The target is a glutaredoxin-like protein from Smittium, or possibly one domain of it, with the sequence: MSSKLILTLFTHSECMLCKIAKASISEVSKKYKFELEEVNIKAKENKKWFEEYKYDVPVLLANDKFLLWHQINPQNLSSKLDQFLDSEKKQQ

The starting design is an 87-residue helical minibinder with the sequence: SERAMKARVSALVKKLLAYSNKRIQAMQEAKEAKKAGDKKGQKKSEAEVEKYHKIAEAIDKELNYLKEALGLQSPEALYNQIKDILQ

The two are predicted to dock like this:
Amino acid sequence: MSSKLILTLFTHSECMLCKIAKASISEVSKKYKFELEEVNIKAKENKKWFEEYKYDVPVLLANDKFLLWHQINPQNLSSKLDQFLDSEKKQQ
Amino acid sequence: SERAMKARVSALVKKLLAYSNKRIQAMQEAKEAKKAGDKKGQKKSEAEVEKYHKIAEAIDKELNYLKEALGLQSPEALYNQIKDILQ
Repeated sequence: MSSKLILTLFTHSECMLCKIAKASISEVSKKYKFELEEVNIKAKENKKWFEEYKYDVPVLLANDKFLLWHQINPQNLSSKLDQFLDSEKKQQ
Repeated sequence: SERAMKARVSALVKKLLAYSNKRIQAMQEAKEAKKAGDKKGQKKSEAEVEKYHKIAEAIDKELNYLKEALGLQSPEALYNQIKDILQ
């Protein structure tokens, strides 16, 4: 349980790069185990995230740490996940 | 036609990626201008970020229309249509 991986994707419904990121995450989920949390930056309760990320989406975090942004595809996502998971093993 | 719509999706995705790259570069230039105390350069670069963002929003709008017209409802179906462009 301490090794639980949570990916957080900042997104909104009109963002095509965000849709591509979601598809890439779905493809990678065939090899990696994680939970996905999506944060709609255009939702009323997320106004601070809208101001922070409106030009940056998609933004992907792993366990609240920055992982990737903008152009997220299966290749670069897998590479960054490997790096992130390796760094977590060394800290534990 | 379905073929014509698929070709336009491919063309628009290529444009979206290009303007996303232009937006990223303008964002970096704005950060560099801010760090250097260049307020005029910062404002110019921030205006370019907004311009490229608006262009990308227009492309997003047409892509979302074409996605619906082609029946590409799931992220997987969309990705399969454009994956060769993303490589």

The site on the target combines a helical face, running from Met16 to Ser26, with loops bearing Glu14 and Cys15, Tyr55 and Asp56, and His70 and Gln71. The binder's first helix lies against target Leu17, Tyr55, His70 and Gln71. Its second reaches from target Tyr55 to the turn at Glu14 to Met16, and its third covers target Ile20 and its neighbors. All structures described here are computed, and every change in binding reflects how a prediction model scores the interface, with nothing measured. Each design is made from, and compared with, the best one so far, called the incumbent.

The first design carries Pro75→Asp, and predicted binding is improved. In the binder's third helix, the proline packs against target Lys22 and Ala23 but offers no charge. The aspartate rests against target Lys19 and forms a salt bridge with Lys22, so the gain probably comes from placing an acid beside this basic patch. Binder Tyr79 also settles onto target Ile20, while binder Lys67 leaves target Lys19. This design becomes the incumbent.

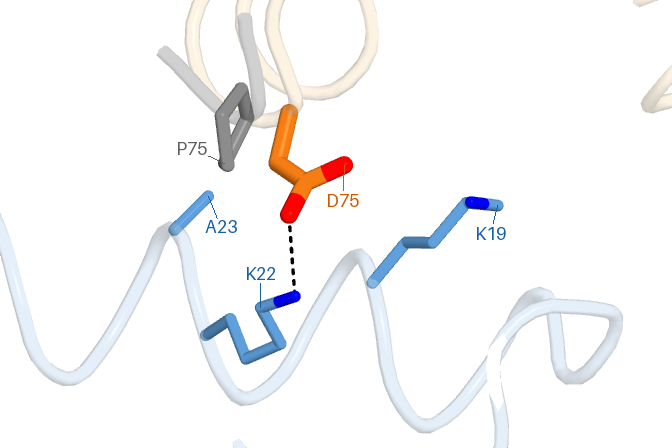
Pro75→Asp beside target Lys19, Lys22 and Ala23, with the old side chain in gray, the new one in orange and target residues in blue. These views use one predicted model apiece and draw its polar contacts as dashes; the text goes by what most predictions agree on, which may be fewer bonds.

With Glu76→Lys/Leu86→Trp, computed binding goes down. Both positions lie in the third helix. Glu76 only grazes target Ala23 and Ser26, and the lysine replacing it brings a positive charge close to target Lys30. The tryptophan keeps the leucine's contact with target Ile20, extends to Gln71 and Asn73, and hydrogen bonds to the backbone of Ile72, but binder Asn21 loses its bond to target Gln71. Either repulsion or crowding could be responsible, and the pair is dropped.

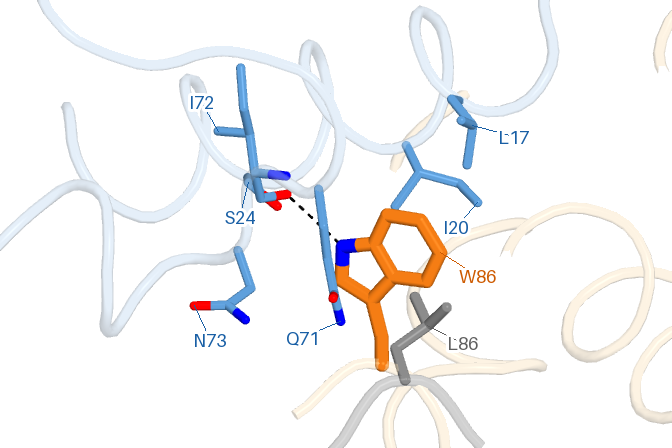
Leu86→Trp among target Leu17, Ile20, Ser24, Gln71, Ile72 and Asn73.

Ser20→Asn, in the first helix, comes out ahead in the prediction. The serine scarcely reaches target Leu17 and His70, whereas the larger asparagine packs against Leu17. Filling this space with a somewhat longer polar side chain appears to outweigh the loss of contact between binder Ile24 and target Trp69. Asn20 joins Asp75 in the incumbent.

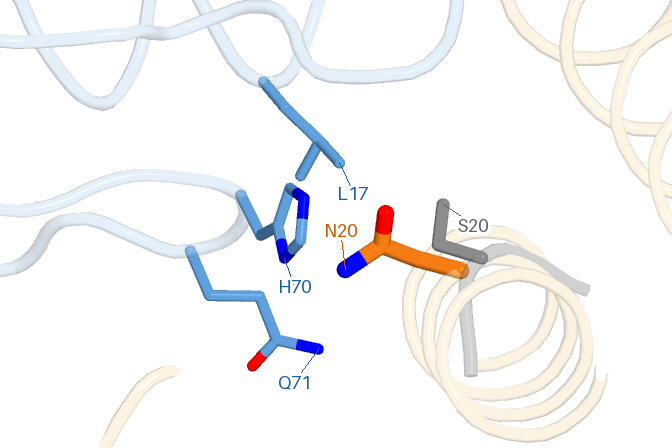
Ser20→Asn with target Leu17, His70 and Gln71.

The design with Leu17→Phe is inferior by the score. The binder's leucine, in the first helix, lies against target Gln71, and the phenylalanine keeps that contact while also reaching the target's own Leu17. The contacts do not explain the decline, although a rigid ring may fit less comfortably here. The leucine stays.

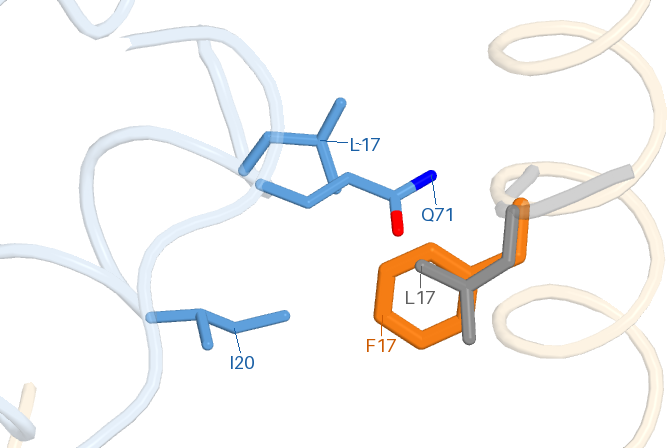
Binder Leu17→Phe near target Leu17, Ile20 and Gln71.

Predicted affinity falls with Lys67→Val. In the incumbent, this second-helix lysine has no consistent partner on the target, and the valine merely brushes target Met16. The effect may be indirect, since binder Asp75 slips off target Lys19 and binder Tyr79 moves from target Ile20 toward Glu27. Valine, branched close to the backbone, also suits a helix less well than lysine, which is retained.

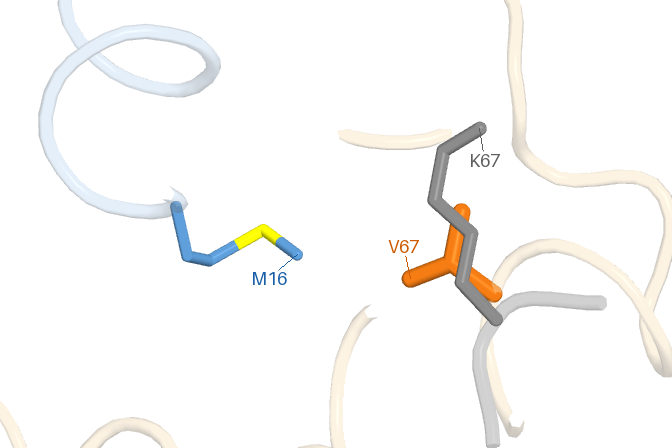
Lys67→Val next to target Met16.

For Met27→Ser/Asp60→His, predicted binding is greatly reduced. In the incumbent, Met27 of the first helix packs on target Tyr55, while Asp60 of the second lies against target Cys15 and hydrogen bonds to the backbone of Met16. The model cannot place the altered binder with any confidence, so no new contacts can be described. Two separate parts of the interface change together, and this design alone cannot divide the loss between them. Neither substitution is kept.

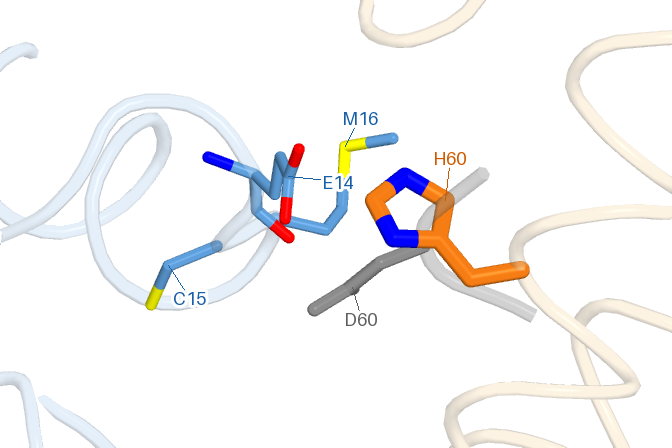
Asp60→His with target Glu14, Cys15 and Met16.

Computed binding goes up with Asn20→Asp/Met27→Lys, both in the first helix. The aspartate retains the asparagine's packing on target Leu17, adds packing on His70, and hydrogen bonds to His70 and Gln71. The lysine gives up the methionine's contact with target Tyr55 and forms a salt bridge with Asp56. The backbone of binder Leu17 also gains a hydrogen bond to target Gln71. Each new charge finds a suitable partner, though their separate contributions are not resolved here. The incumbent now carries Asp20, Lys27 and Asp75.

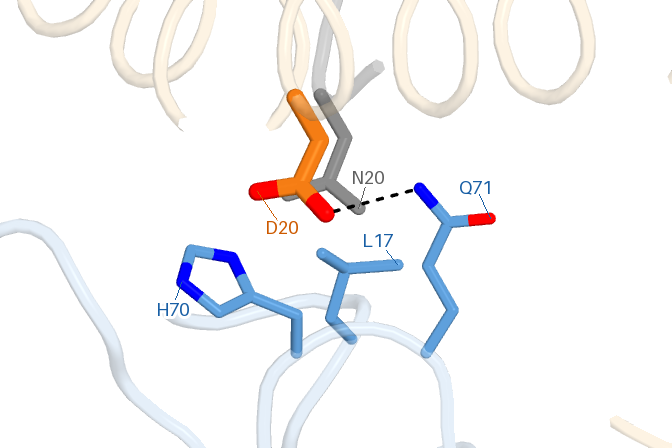
Asn20→Asp beside target Leu17, His70 and Gln71.

Asp20→Ser, which restores the starting residue, comes out far behind in the prediction. The serine still hydrogen bonds to target His70 and Gln71 and lies against Gln71, but it lacks the aspartate's packing on Leu17 and His70. Binder Arg23 also stops packing on target Tyr55. Because Lys27 remains, this design isolates the value of Asp20 in the incumbent. Hydrogen bonding alone seems insufficient, and the aspartate's size and charge probably both matter. It stays in place.

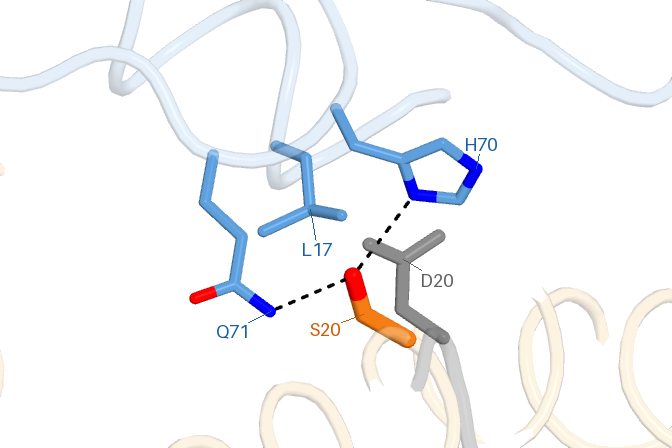
Asp20→Ser with target Leu17, His70 and Gln71.

With Arg23→Tyr, predicted affinity falls. The first-helix arginine lies along target Tyr55 and hydrogen bonds to its backbone. The tyrosine spreads over target Tyr55, Asp56 and His70 and bonds to Asp56 instead, while binder Lys27 loses its packing on Asp56 and binder Val49 leaves Tyr55. The ring's broader contact apparently fails to repay the lost backbone bond and the disturbance to its neighbors, and Arg23 is kept.

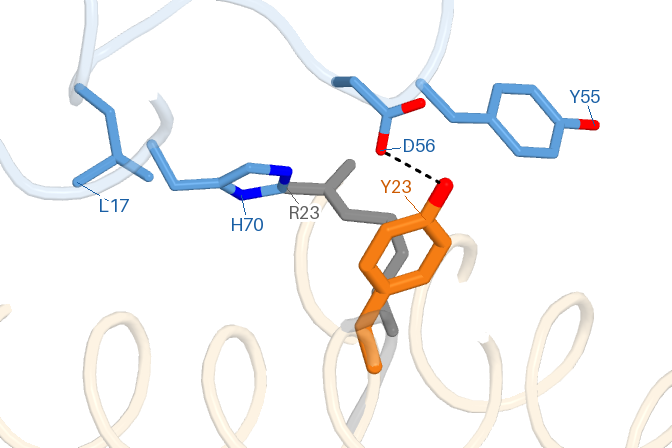
Arg23→Tyr among target Leu17, Tyr55, Asp56 and His70.

The design combining Arg3→Gln/Asp20→Ser is far inferior by the score. Position 3, at the start of the first helix, makes no lasting contact with the target as either residue. Ser20 again bonds to target His70 and Gln71 without packing on Leu17 or His70, and binder Arg23 shifts from target Tyr55 to His70. Since Asp20→Ser alone produces a large predicted loss, it is the likely cause here too. The incumbent stands.

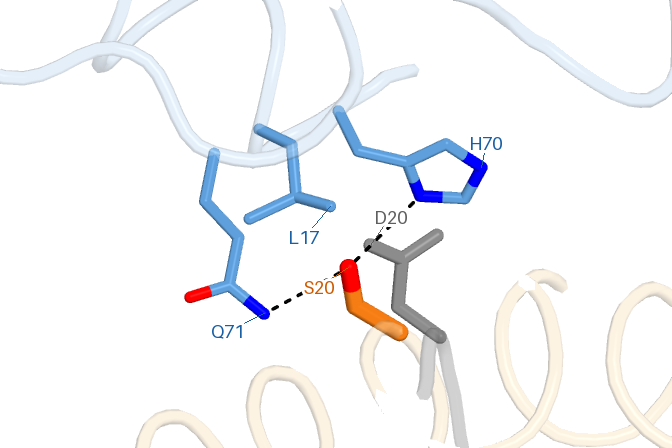
Asp20→Ser near target Leu17, His70 and Gln71.

Asp75→Glu leaves predicted binding essentially unchanged. The longer acid preserves the salt bridge with target Lys22 and the contact with Lys19, and adds packing on Lys22 and Ala23. Elsewhere, binder Glu76 loses a hydrogen bond to target Ser26. The tie suggests that negative charge matters more than exact length at position 75, and the aspartate remains.

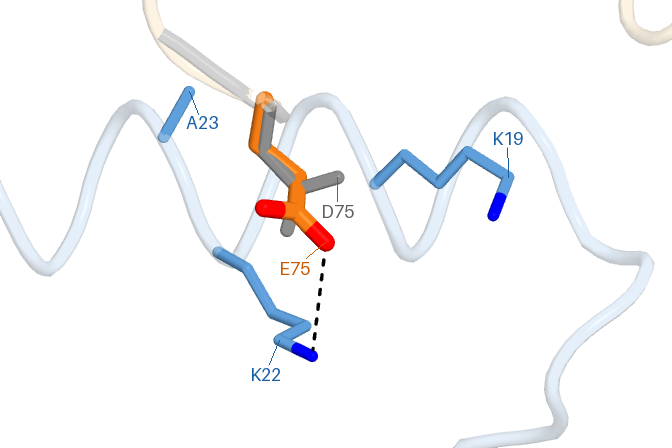
Asp75→Glu beside target Lys19, Lys22 and Ala23.

When Asp60→His is made alone, computed binding goes down sharply. The histidine still bonds to the backbone of target Met16, but its packing moves from Glu14 and Cys15 to Cys15 and Met16, and binder Asn64 loses its bond to the backbone of target Glu14. Exposed backbone amides at the start of a helix favor a compact carboxylate, which a bulkier, mostly neutral ring probably replaces poorly. This substitution could also account for much of the earlier loss with Met27→Ser/Asp60→His. Asp60 is retained.

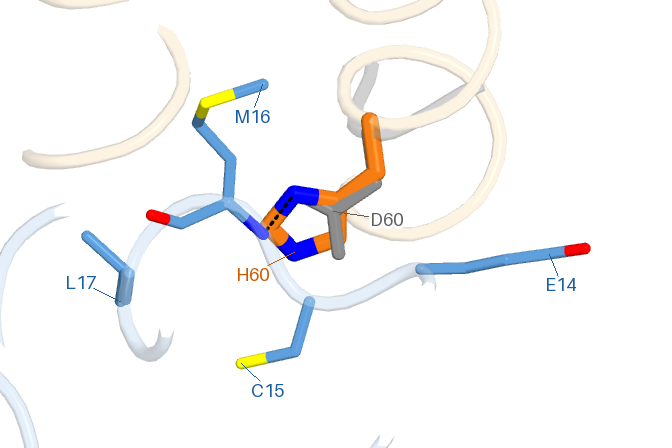
Asp60→His with target Glu14, Cys15, Met16 and Leu17.

Asn21→Arg/Ile24→His, in the first helix, comes out about level in the prediction. The arginine forfeits the asparagine's hydrogen bond to target Gln71 and makes only glancing contact with it. The histidine keeps the isoleucine's packing on target His70 and adds Trp69. A loss and a gain may cancel, or both positions may simply be tolerant. The pair is not adopted.

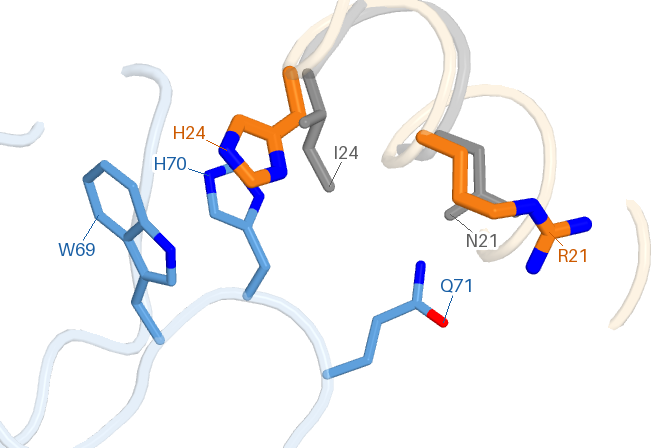
Asn21→Arg/Ile24→His near target Trp69, His70 and Gln71.

Predicted binding is reduced by Leu78→Glu. The third-helix leucine packs against target Met16 and Lys19, and the glutamate trades that packing for a salt bridge with Lys19. Binder Lys67 now sits near the like charge of target Lys19 without packing on it, and binder Tyr79 leaves target Pro74. Unlike position 75, this position seems to serve better as nonpolar cover for the methionine, and Leu78 stays.

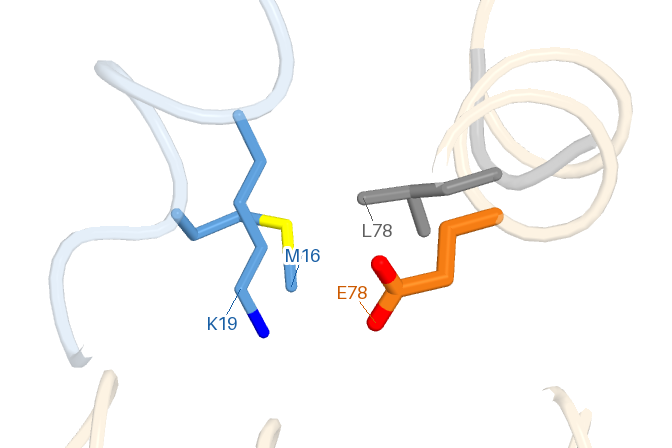
Leu78→Glu with target Met16 and Lys19.

With Ile82→Val, predicted affinity holds roughly steady. Shortening this third-helix side chain leaves it only just in reach of target Ile20, while the backbone of binder Leu86 gains a hydrogen bond to target Asn73. Binder Tyr79 and Leu86 still cover Ile20, which may explain the tolerance. The incumbent keeps its isoleucine.

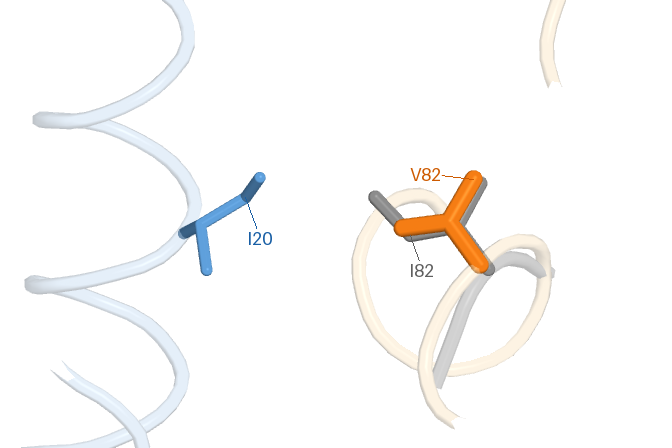
Ile82→Val next to target Ile20.

The Arg23→Ile/Leu63→Glu design is inferior by the score. The isoleucine cannot make the arginine's bond to the backbone of target Tyr55 and hardly meets Tyr55 or His70. In the second helix, the glutamate still packs on target Met16, but sets a charge against a nonpolar side chain previously covered by leucine. Either change could plausibly cause the loss, and both are discarded.

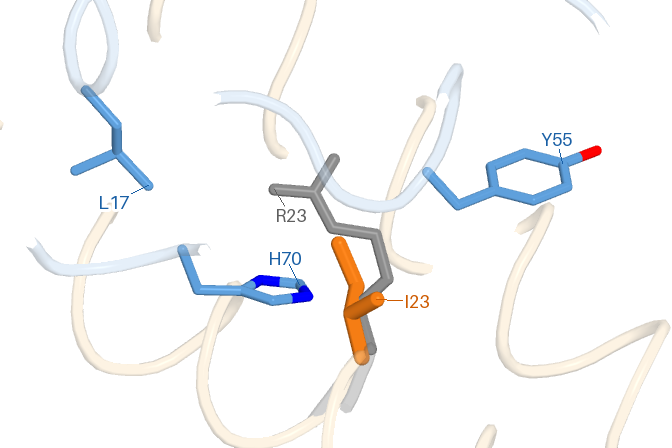
Arg23→Ile near target Leu17, Tyr55 and His70.

Lys67→Arg leaves computed binding about the same. The lysine packs against target Lys19 in this incumbent, whereas the arginine merely places its like charge nearby. Taken with the valine result, this suggests that a long, helix-compatible side chain matters more here than any particular contact. The substitution is not carried forward.

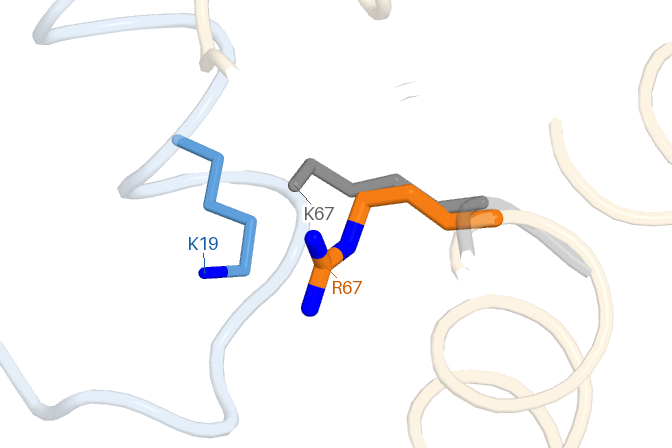
Lys67→Arg beside target Lys19.

The best design overall is thus the incumbent with Ser20→Asp/Met27→Lys/Pro75→Asp. It is far superior to the starting design by the score, and its interface is predicted with confidence. Its sequence is: SERAMKARVSALVKKLLAYDNKRIQAKQEAKEAKKAGDKKGQKKSEAEVEKYHKIAEAIDKELNYLKEALGLQSDEALYNQIKDILQ

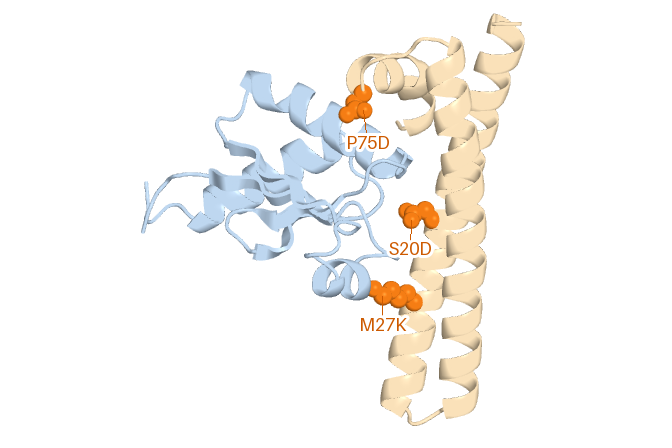
The final complex, with the target in pale blue, the binder in pale orange and side chains that differ from the start as orange spheres.

Against this target, the predictions most strongly favor aspartate at binder position 20, fitted against target Leu17, His70 and Gln71, and at position 60, against the backbone of target Met16. They also favor an acid of either length at position 75, facing target Lys22, and arginine at 23, bonded to the backbone of target Tyr55. Lysine at 27 pairs with target Asp56, although its benefit is never tested alone. Between these polar anchors, the modelled interface has binder Leu16, Leu63 and Leu78 covering target Met16, and binder Tyr79, Ile82 and Leu86 covering target Ile20, with valine tolerated at 82. The predictions disfavor serine at 20, histidine at 60, aromatic rings at 17 and 23, valine at 67 and an acid at 78. A new salt bridge or a broader contact is not expected to help when it displaces good nonpolar packing or a backbone hydrogen bond.